Fitting a minibinder to a syntaxin N-terminal domain

How does a small protein grip a helical surface where greasy side chains lie among hydroxyl groups and charges? Covering nonpolar atoms is generally favorable, but a polar group that loses its water needs a new partner. That is the problem posed by this site on a syntaxin N-terminal domain-containing protein from Pentapetalae.

Target sequence: MNDLFSNSFKRNQAQFGDVEAGQETMNLDKFFEDVENVKDDMKGVETFYKKLQDSNEECKTVHNAKKVKELRAKMDADVGQVLKRVKIIKQKLEALEKANANSRNVPGCGPGSSTDRTRSSVVSGLGKKLKDLMDSFQSLRARMNDED

Starting minibinder, 93 residues: SKAQEEAIEEFEEIIEELEDFLENGAKVKKVKKTLRKLEKVAKRALRNKGKLSKKMKEVLFKLQDLSIQILYKYDGVNKEAKKVLKLIVALFS

The two are predicted to dock like this:
């Protein structure tokens, strides 16, 4: 009697625990999917930043007025792409911060929990990476203007 | 407890490897290999999970921190880093 009752109880507790772990895993699955999207967007910004660097160096050696005008138009478009993509990344980071706040209301995911530490540290790191990209971009823009 | 002691030893070795990658850099393939090793050890620890010792909590905190740093330093490790971070969260649950 007790042995059968104990085995059934243990099996139910294991299933209940698996469900809770599965829900936590699914919530982190969405979070990390969104993180990957942000990282991909940042890689896109890096690509346009590199294009700008290359174009700025090319401007130093071009002597044809028509070609200089075309190159500057391309650089203006690439600046626009960087700014547009940075705005999207900022919006996605804000959404992740909101999702982190909502996650803190879930039992077991409150402030200082392992889930909260993971979510908060990752978003903080992405924010720092974006700041570093923007600092580099603003330095490049300053150099581009000084080349006038 | 004995299973925890064995896992702690393997985790400490992995901590040293991850610290080296962050300090000195490494090829993504090598980083992935170490993260997969971490995944295997963490899965084994989860199957034998009991009450976490103080030392195990310290090691898991360190692994969580290092894995997050790896995640944003290295491109192409998202899949492996996600898996280990989910397992670390499960171990604390």
């Amino acid at each position: 009697m007790n042995d059968l009752f104990s085995n059934s109880f243990k099996r139910n507790q294991a299933q209940f625990g698996d469900v809770e772990a599965g829900q936590e895993t699914m919530n982190l699955d969405k979070f990390f999917e969104d993180v990957e999207n942000v990282k991909d967007d940042m890689k896109g910004v890096e690509t346009f930043y590199k294009k700008l660097q290359d174009s700025n160096e090319e401007c130093k050696t071009v002597h044809n007025a028509k070609k200089v005008k075309e190159l500057r138009a391309k650089m203006d478009a690439d600046v626009g792409q960087v700014l547009k993509r940075v705005k999207i990344i900022k919006q996605k980071l804000e959404a992740l911060e909101k999702a982190n706040a909502n996650s803190r209301n879930v039992p077991g995911c409150g402030p200082g929990s392992s889930t909260d530490r993971t979510r908060s540290s990752v978003v903080s790191g992405l924010g720092k990476k974006l700041k570093d990209l923007m600092d580099s971009f603003q330095s490049l823009r300053a150099r581009m203007n000084d080349e006038d | 407890s004995k299973a925890q002691e064995e896992a702690i030893e393997e985790f400490e070795e992995i901590i040293e490897e991850l610290e080296d990658f962050l300090e000195n850099g490494a090829k993504v393939k090598k980083v992935k290999k170490t993260l997969r090793k971490l995944e295997k050890v963490a899965k084994r620890a989860l199957r034998n999970k009991g009450k976490l010792s103080k030392k195990m909590k310290e090691v898991l905190f360190k692994l969580q921190d290092l894995s997050i740093q790896i995640l944003y330093k290295y491109d192409g490790v998202n899949k492996e880093a996600k898996k280990v971070l989910k397992l670390i969260v499960a171990l604390f649950s």

However plausible they seem, the structures and binding effects described here are computed, not measured. Each variant is made from, and compared with, the best design so far, called the reference. Target residues are labelled as such, and all others belong to the binder.

1. Problem: Does binding survive K86N intact? Solution: No, it is predicted to weaken. On helix 4, K86 rests against target L28 and forms a salt bridge with target D29. Asparagine is shorter and neutral, so it may supply neither contact, but this variant cannot be placed reliably on the target. The start remains the reference.

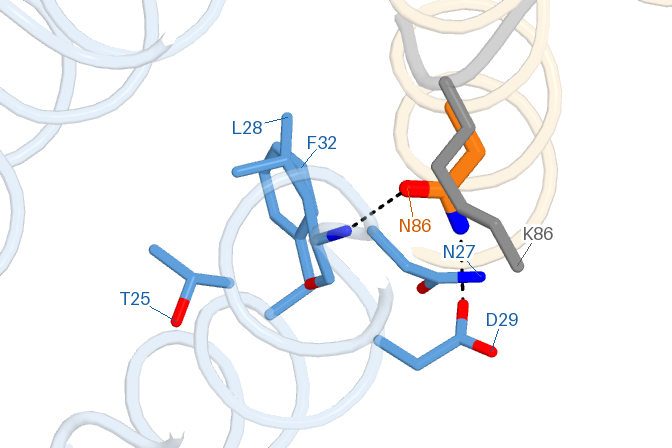
K86N near target L28, D29 and F32, with the old side chain gray, the new one orange and target residues blue. Here and below, any dashes link polar atoms that lie close in one sampled model; only those that persist from model to model count as bonds in the text.

2. Problem: Does binding get worse or better with K86T? Solution: Most likely neither, according to the prediction. Threonine gives up the salt bridge and only grazes target L28, so that bridge appears dispensable. Elsewhere, Y72 gains hydrogen bonds to the backbone of target S121 and V122, which may compensate, while I68 loses touch with target T118. The reference keeps K86.

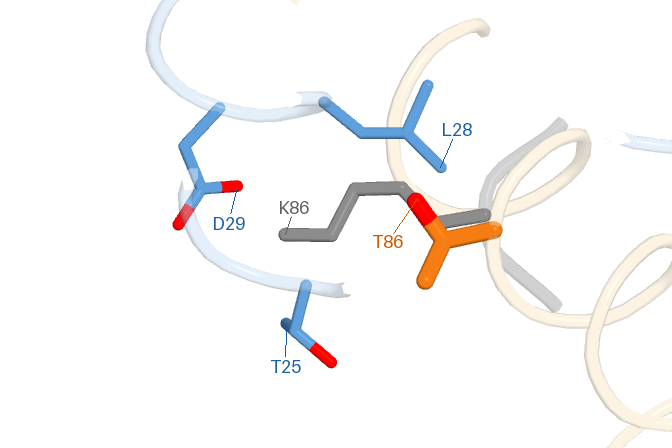
K86T beside target T25, L28 and D29.

3. Problem: Which tag fits L71K/I88K: better, worse or tie? Solution: Worse, by a large predicted margin. L71 on helix 3 nestles against target F32 and V122, while I88 on helix 4 just brushes target S114. No dependable arrangement emerges for the lysines. Burying a charge in the greasy patch at 71 is a likely cost, though neither change is tested alone.

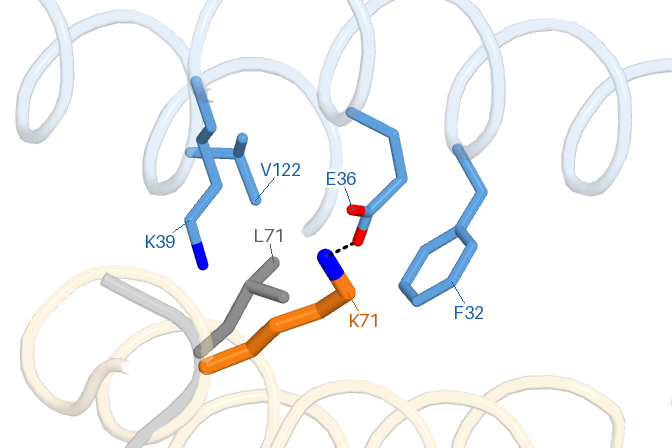
L71K among target F32, E36, K39 and V122.

4. Problem: In your view, does Y74F/N78S make the binder stick better? Solution: No, predicted binding stays roughly where it was. Loop residue Y74 hydrogen-bonds through its backbone to target K39, which F74 hardly reaches. On helix 4, N78 touches and hydrogen-bonds to that same lysine, whereas the smaller serine bonds to both target E36 and K39. Gains and losses may cancel, and neither change is kept.

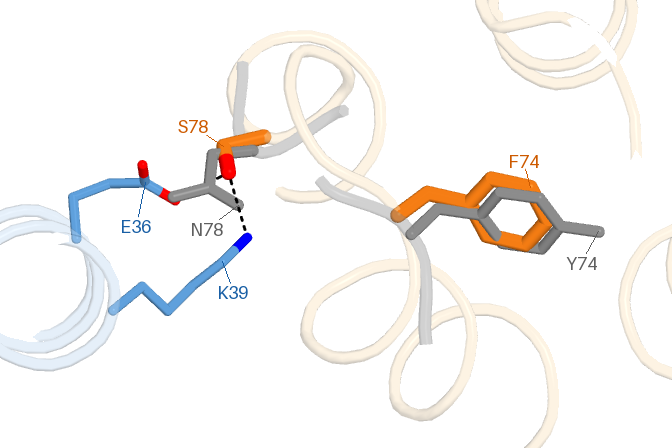
Y74F/N78S with target E36 and K39.

5. Problem: Would you expect N78Y/V89H to loosen the binder's hold? Solution: Yes, the modelled hold loosens greatly. Both positions are on helix 4, where N78 bonds to target K39 and V89 fits against target L28 and S114. Either new ring might crowd its neighbors, but the bound structure is uncertain and the blame cannot be divided.

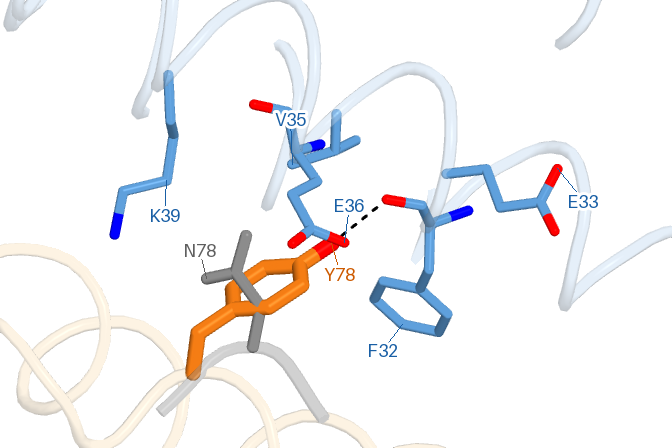
N78Y near target F32, V35, E36 and K39.

6. Problem: Does binding survive F92Y intact? Solution: Yes, it is predicted to stay about the same. Near the end of helix 4, F92 lies against target S114, and tyrosine does likewise. Its added hydroxyl finds no hydrogen-bond partner on the target, which may be why it makes so little difference. The reference stands.

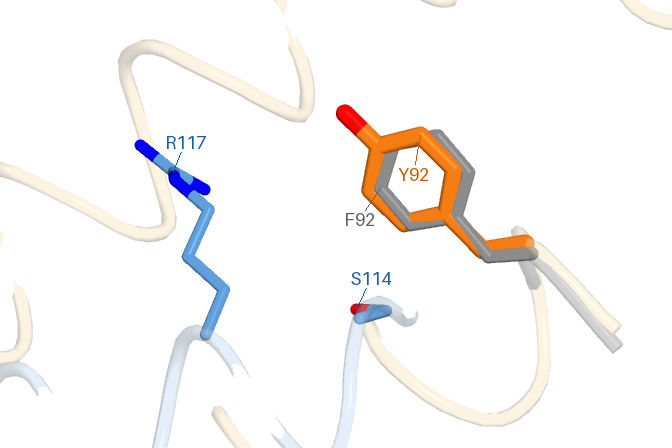
F92Y beside target S114 and R117.

7. Problem: Can you tell whether N78K/K82R makes binding worse or better? Solution: Much worse, the prediction says. In the reference, N78 bonds to target K39, and K82, a turn along helix 4, leans on target F32. Lysine at 78 could repel target K39, and arginine's broad tip might fit poorly at 82. With no trustworthy placement for this variant, both ideas remain conjecture.

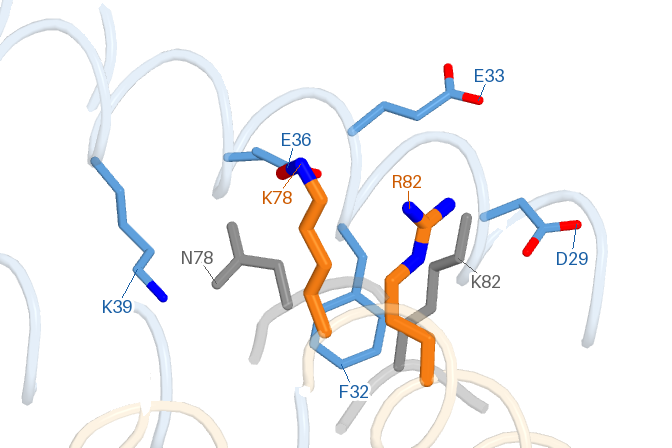
N78K/K82R near target D29, F32, E33, E36 and K39.

8. Problem: Is F61Y/V89Y better, worse or a tie? Solution: Far worse, as computed. F61 on helix 3 lies along target R117, and V89 sits against target L28 and S114. The new contacts are unresolved. This is another large loss involving a ring at 89, which suggests limited room there, although the hydroxyl added at 61 could also contribute.

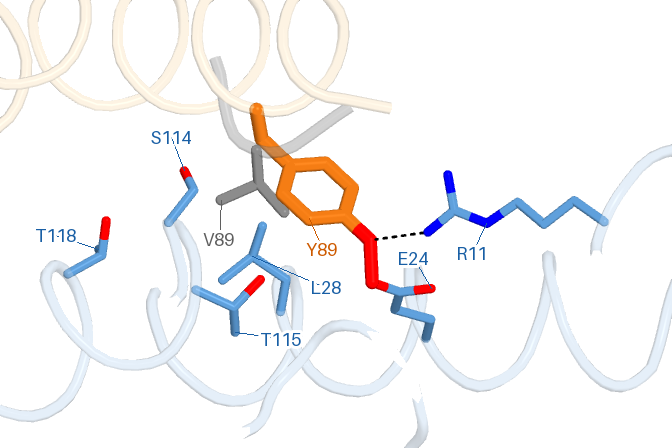
V89Y among target L28, S114, T115 and T118.

9. Problem: Does M56F make the binder stick better? Solution: No, computed binding hardly moves. Neither methionine nor phenylalanine at this helix 3 position keeps steady contact with the target, so a swap between nonpolar side chains plausibly matters little. Y72 gains a backbone hydrogen bond to target K129 without evident benefit, and the change is dropped.

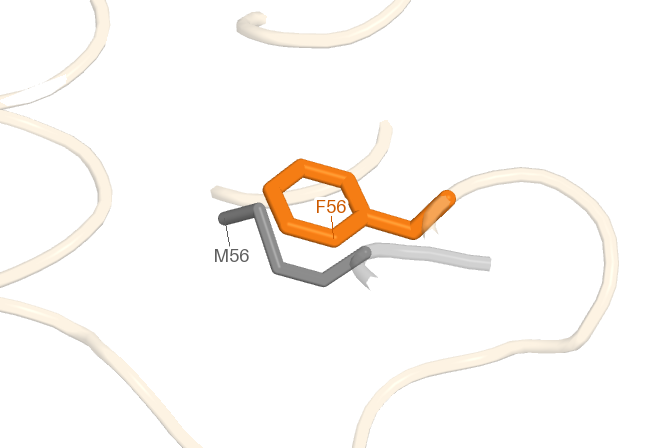
M56F, with no target residue close enough to be drawn.

10. Problem: Would you expect Q64L to loosen the hold? Solution: Yes, it is predicted to loosen. From helix 3, Q64 hydrogen-bonds to target S114, including its backbone, and to target R117 and T118. Leucine's side chain can neither donate nor accept such bonds. It probably leaves these polar groups unpartnered, although its own position is unclear.

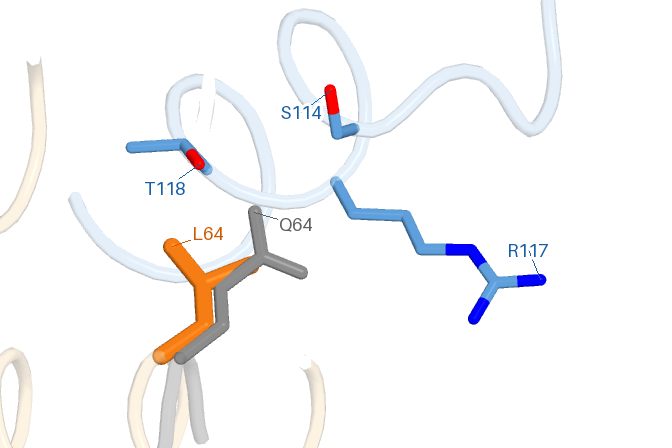
Q64L beside target S114, R117 and T118.

11. Problem: Does binding come through V89S intact? Solution: No, modelled binding weakens. Valine offers a compact nonpolar surface to target L28 and S114, while the serine variant yields no convincing bound arrangement. Serine is presumably too small and polar. Together with the ring-bearing variants, this suggests that 89 suits a modest hydrophobic side chain.

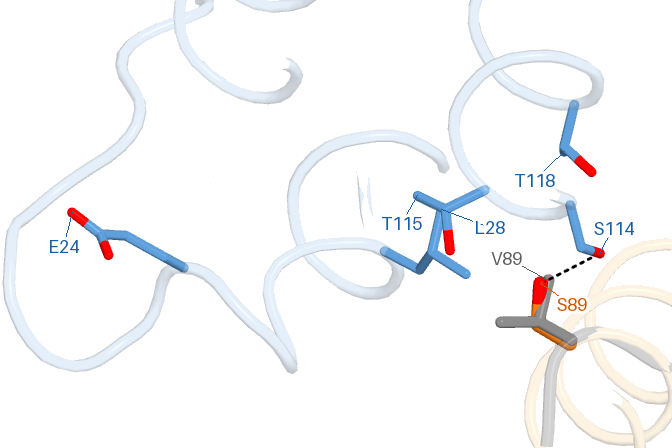
V89S near target L28, S114, T115 and T118.

12. Problem: Does K86Y make binding worse or better? Solution: Worse, most likely, going by the prediction. Tyrosine cannot reproduce lysine's salt bridge to target D29, and where its ring settles is unknown. Yet threonine loses that bridge harmlessly, so the contacts do not fully explain why tyrosine and asparagine fare poorly.

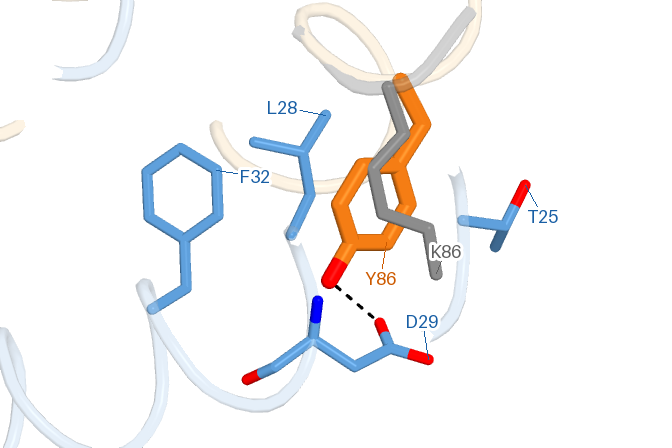
K86Y with target T25, L28, D29 and F32.

13. Problem: How would you tag F92Q: better, worse or tie? Solution: Better, by a large predicted margin. Glutamine keeps phenylalanine's contact with target S114 and adds a hydrogen bond to it. A flexible amide seems to suit that serine better than either aromatic ring. Y72 also gains the backbone bond to target K129, which brings no clear gain in variant 9. The F92Q variant becomes the reference.

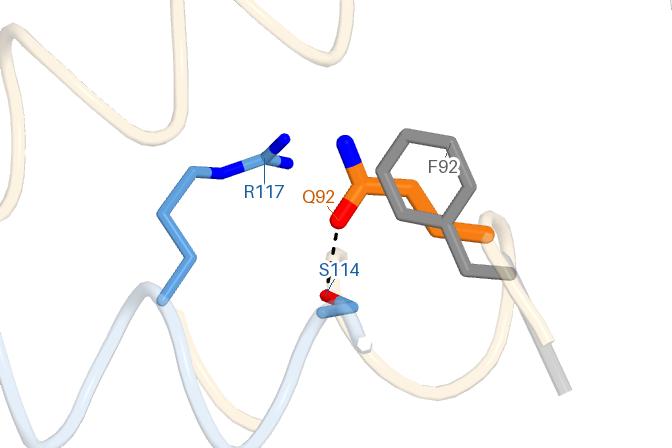
F92Q beside target S114 and R117.

14. Problem: Do you think Q64H makes the binder stick better? Solution: No, it makes predicted binding far worse. Histidine still hydrogen-bonds to target R117 and T118, but loses the bond to the backbone of target S114. A new salt bridge between loop residue D75 and target K129 does not rescue it. Polarity alone seems insufficient at 64, where glutamine's reach and geometry probably matter.

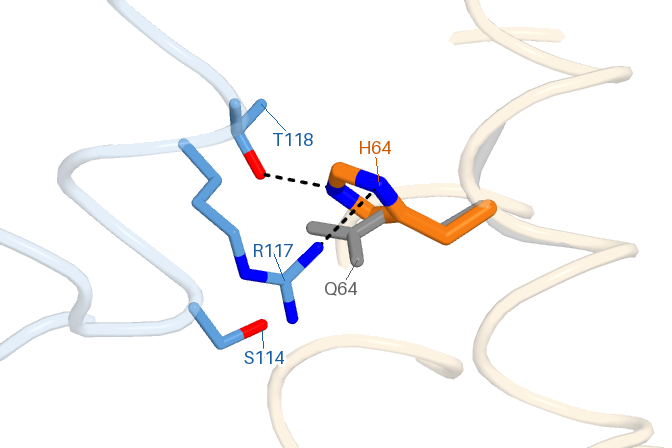
Q64H with target S114, R117 and T118.

15. Problem: Would you expect Y72S to loosen the hold? Solution: No, the computed hold tightens. On helix 3, tyrosine lies over target G125, whose lack of a side chain leaves the backbone accessible. Serine hydrogen-bonds to that backbone and keeps its own backbone bond to target K129. Meanwhile, D75 gains a salt bridge to target K129, and Q64 loses its bond to target R117. The new polar contacts may outweigh the losses, and Y72S joins F92Q in the reference.

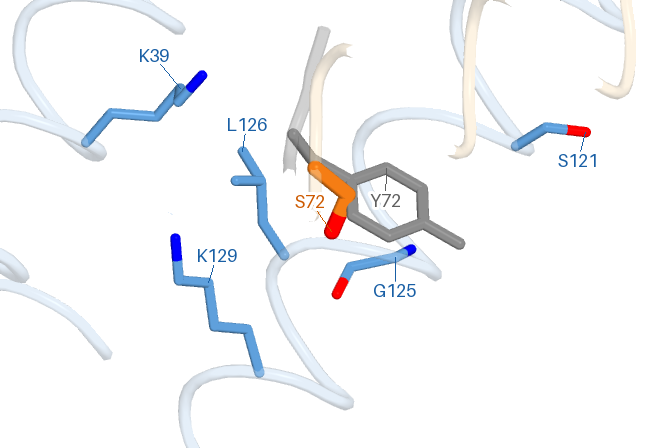
Y72S near target S121, G125, L126 and K129.

16. Problem: Does binding survive K37R/S72I intact? Solution: Yes, and it is predicted to improve. Isoleucine trades serine's hydrogen bond for close packing against target G125 and K129. Its backbone bond to that lysine persists, while the D75 salt bridge disappears. Position 37 on helix 2 makes no lasting target contact before or after, so packing at 72 is a plausible cause, but the two changes are not separated. Both enter the reference.

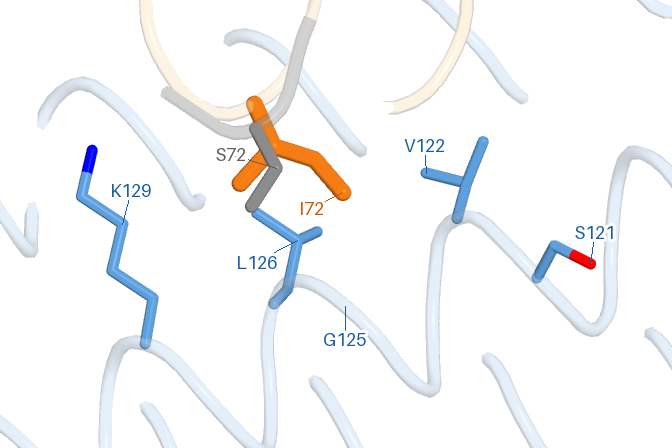
S72I among target V122, G125, L126 and K129.

17. Problem: Is binding worse or better with L18F/L71F? Solution: Most likely neither, as modelled. Position 18 on helix 1 stays out of steady contact. F71 retains leucine's contacts and also presses against target V35 and K39, while K82 gains a salt bridge to target E36. However, N78 loses its packing against target K39, as does K86 against target L28. These shifts may offset each other, and the reference stands.

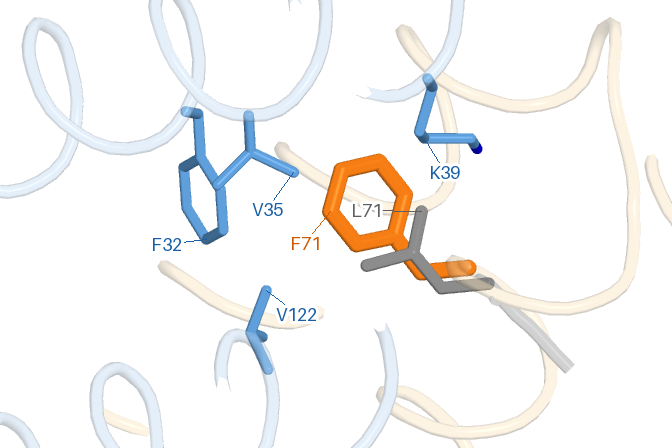
L71F with target F32, V35, K39 and V122.

18. Problem: Which tag fits N78D: better, worse or tie? Solution: A predicted tie. Like asparagine, aspartate touches target E36 and K39. It turns the hydrogen bond with the lysine into a salt bridge, but also brings a negative charge close to the glutamate. Attraction and repulsion plausibly balance, and N78 stays.

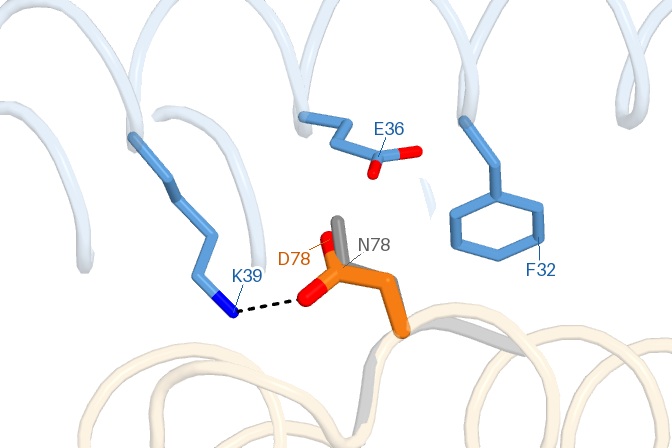
N78D beside target F32, E36 and K39.

The best design overall is variant 16, which carries K37R/Y72I/F92Q relative to the start. It is predicted to bind far better than the start, and its interface is modelled with confidence.

Final sequence: SKAQEEAIEEFEEIIEELEDFLENGAKVKKVKKTLRRLEKVAKRALRNKGKLSKKMKEVLFKLQDLSIQILIKYDGVNKEAKKVLKLIVALQS

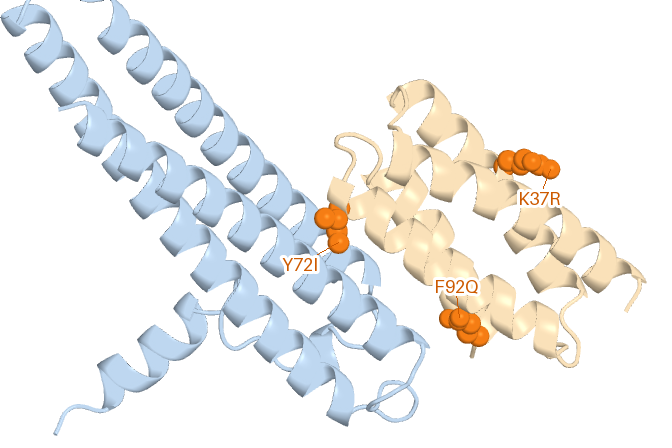
The final complex, with the target pale blue, the binder pale orange and the side chains changed by K37R/Y72I/F92Q as orange spheres.

What, then, does this target want? The predictions favor a nonpolar face on helices 3 and 4. I68 meets target T118, S121 and V122; L71, L85 and K82 gather around target F32; and compact V89 meets target L28. F61 lies along target R117. Beside this face, the favored polar residues are glutamines: Q64 for target S114, R117 and T118, and Q92 for target S114. At 72, serine outranks tyrosine, and isoleucine, tested together with K37R, does better still.

Position 78 appears to tolerate small polar or acidic side chains that can partner target K39, and 86 accepts lysine or threonine. The predictions discourage leucine or histidine at 64, serine at 89, and asparagine or tyrosine at 86. With less certainty, because the changes come in pairs, they also argue against lysine at 71, lysine or tyrosine at 78, and rings at 89.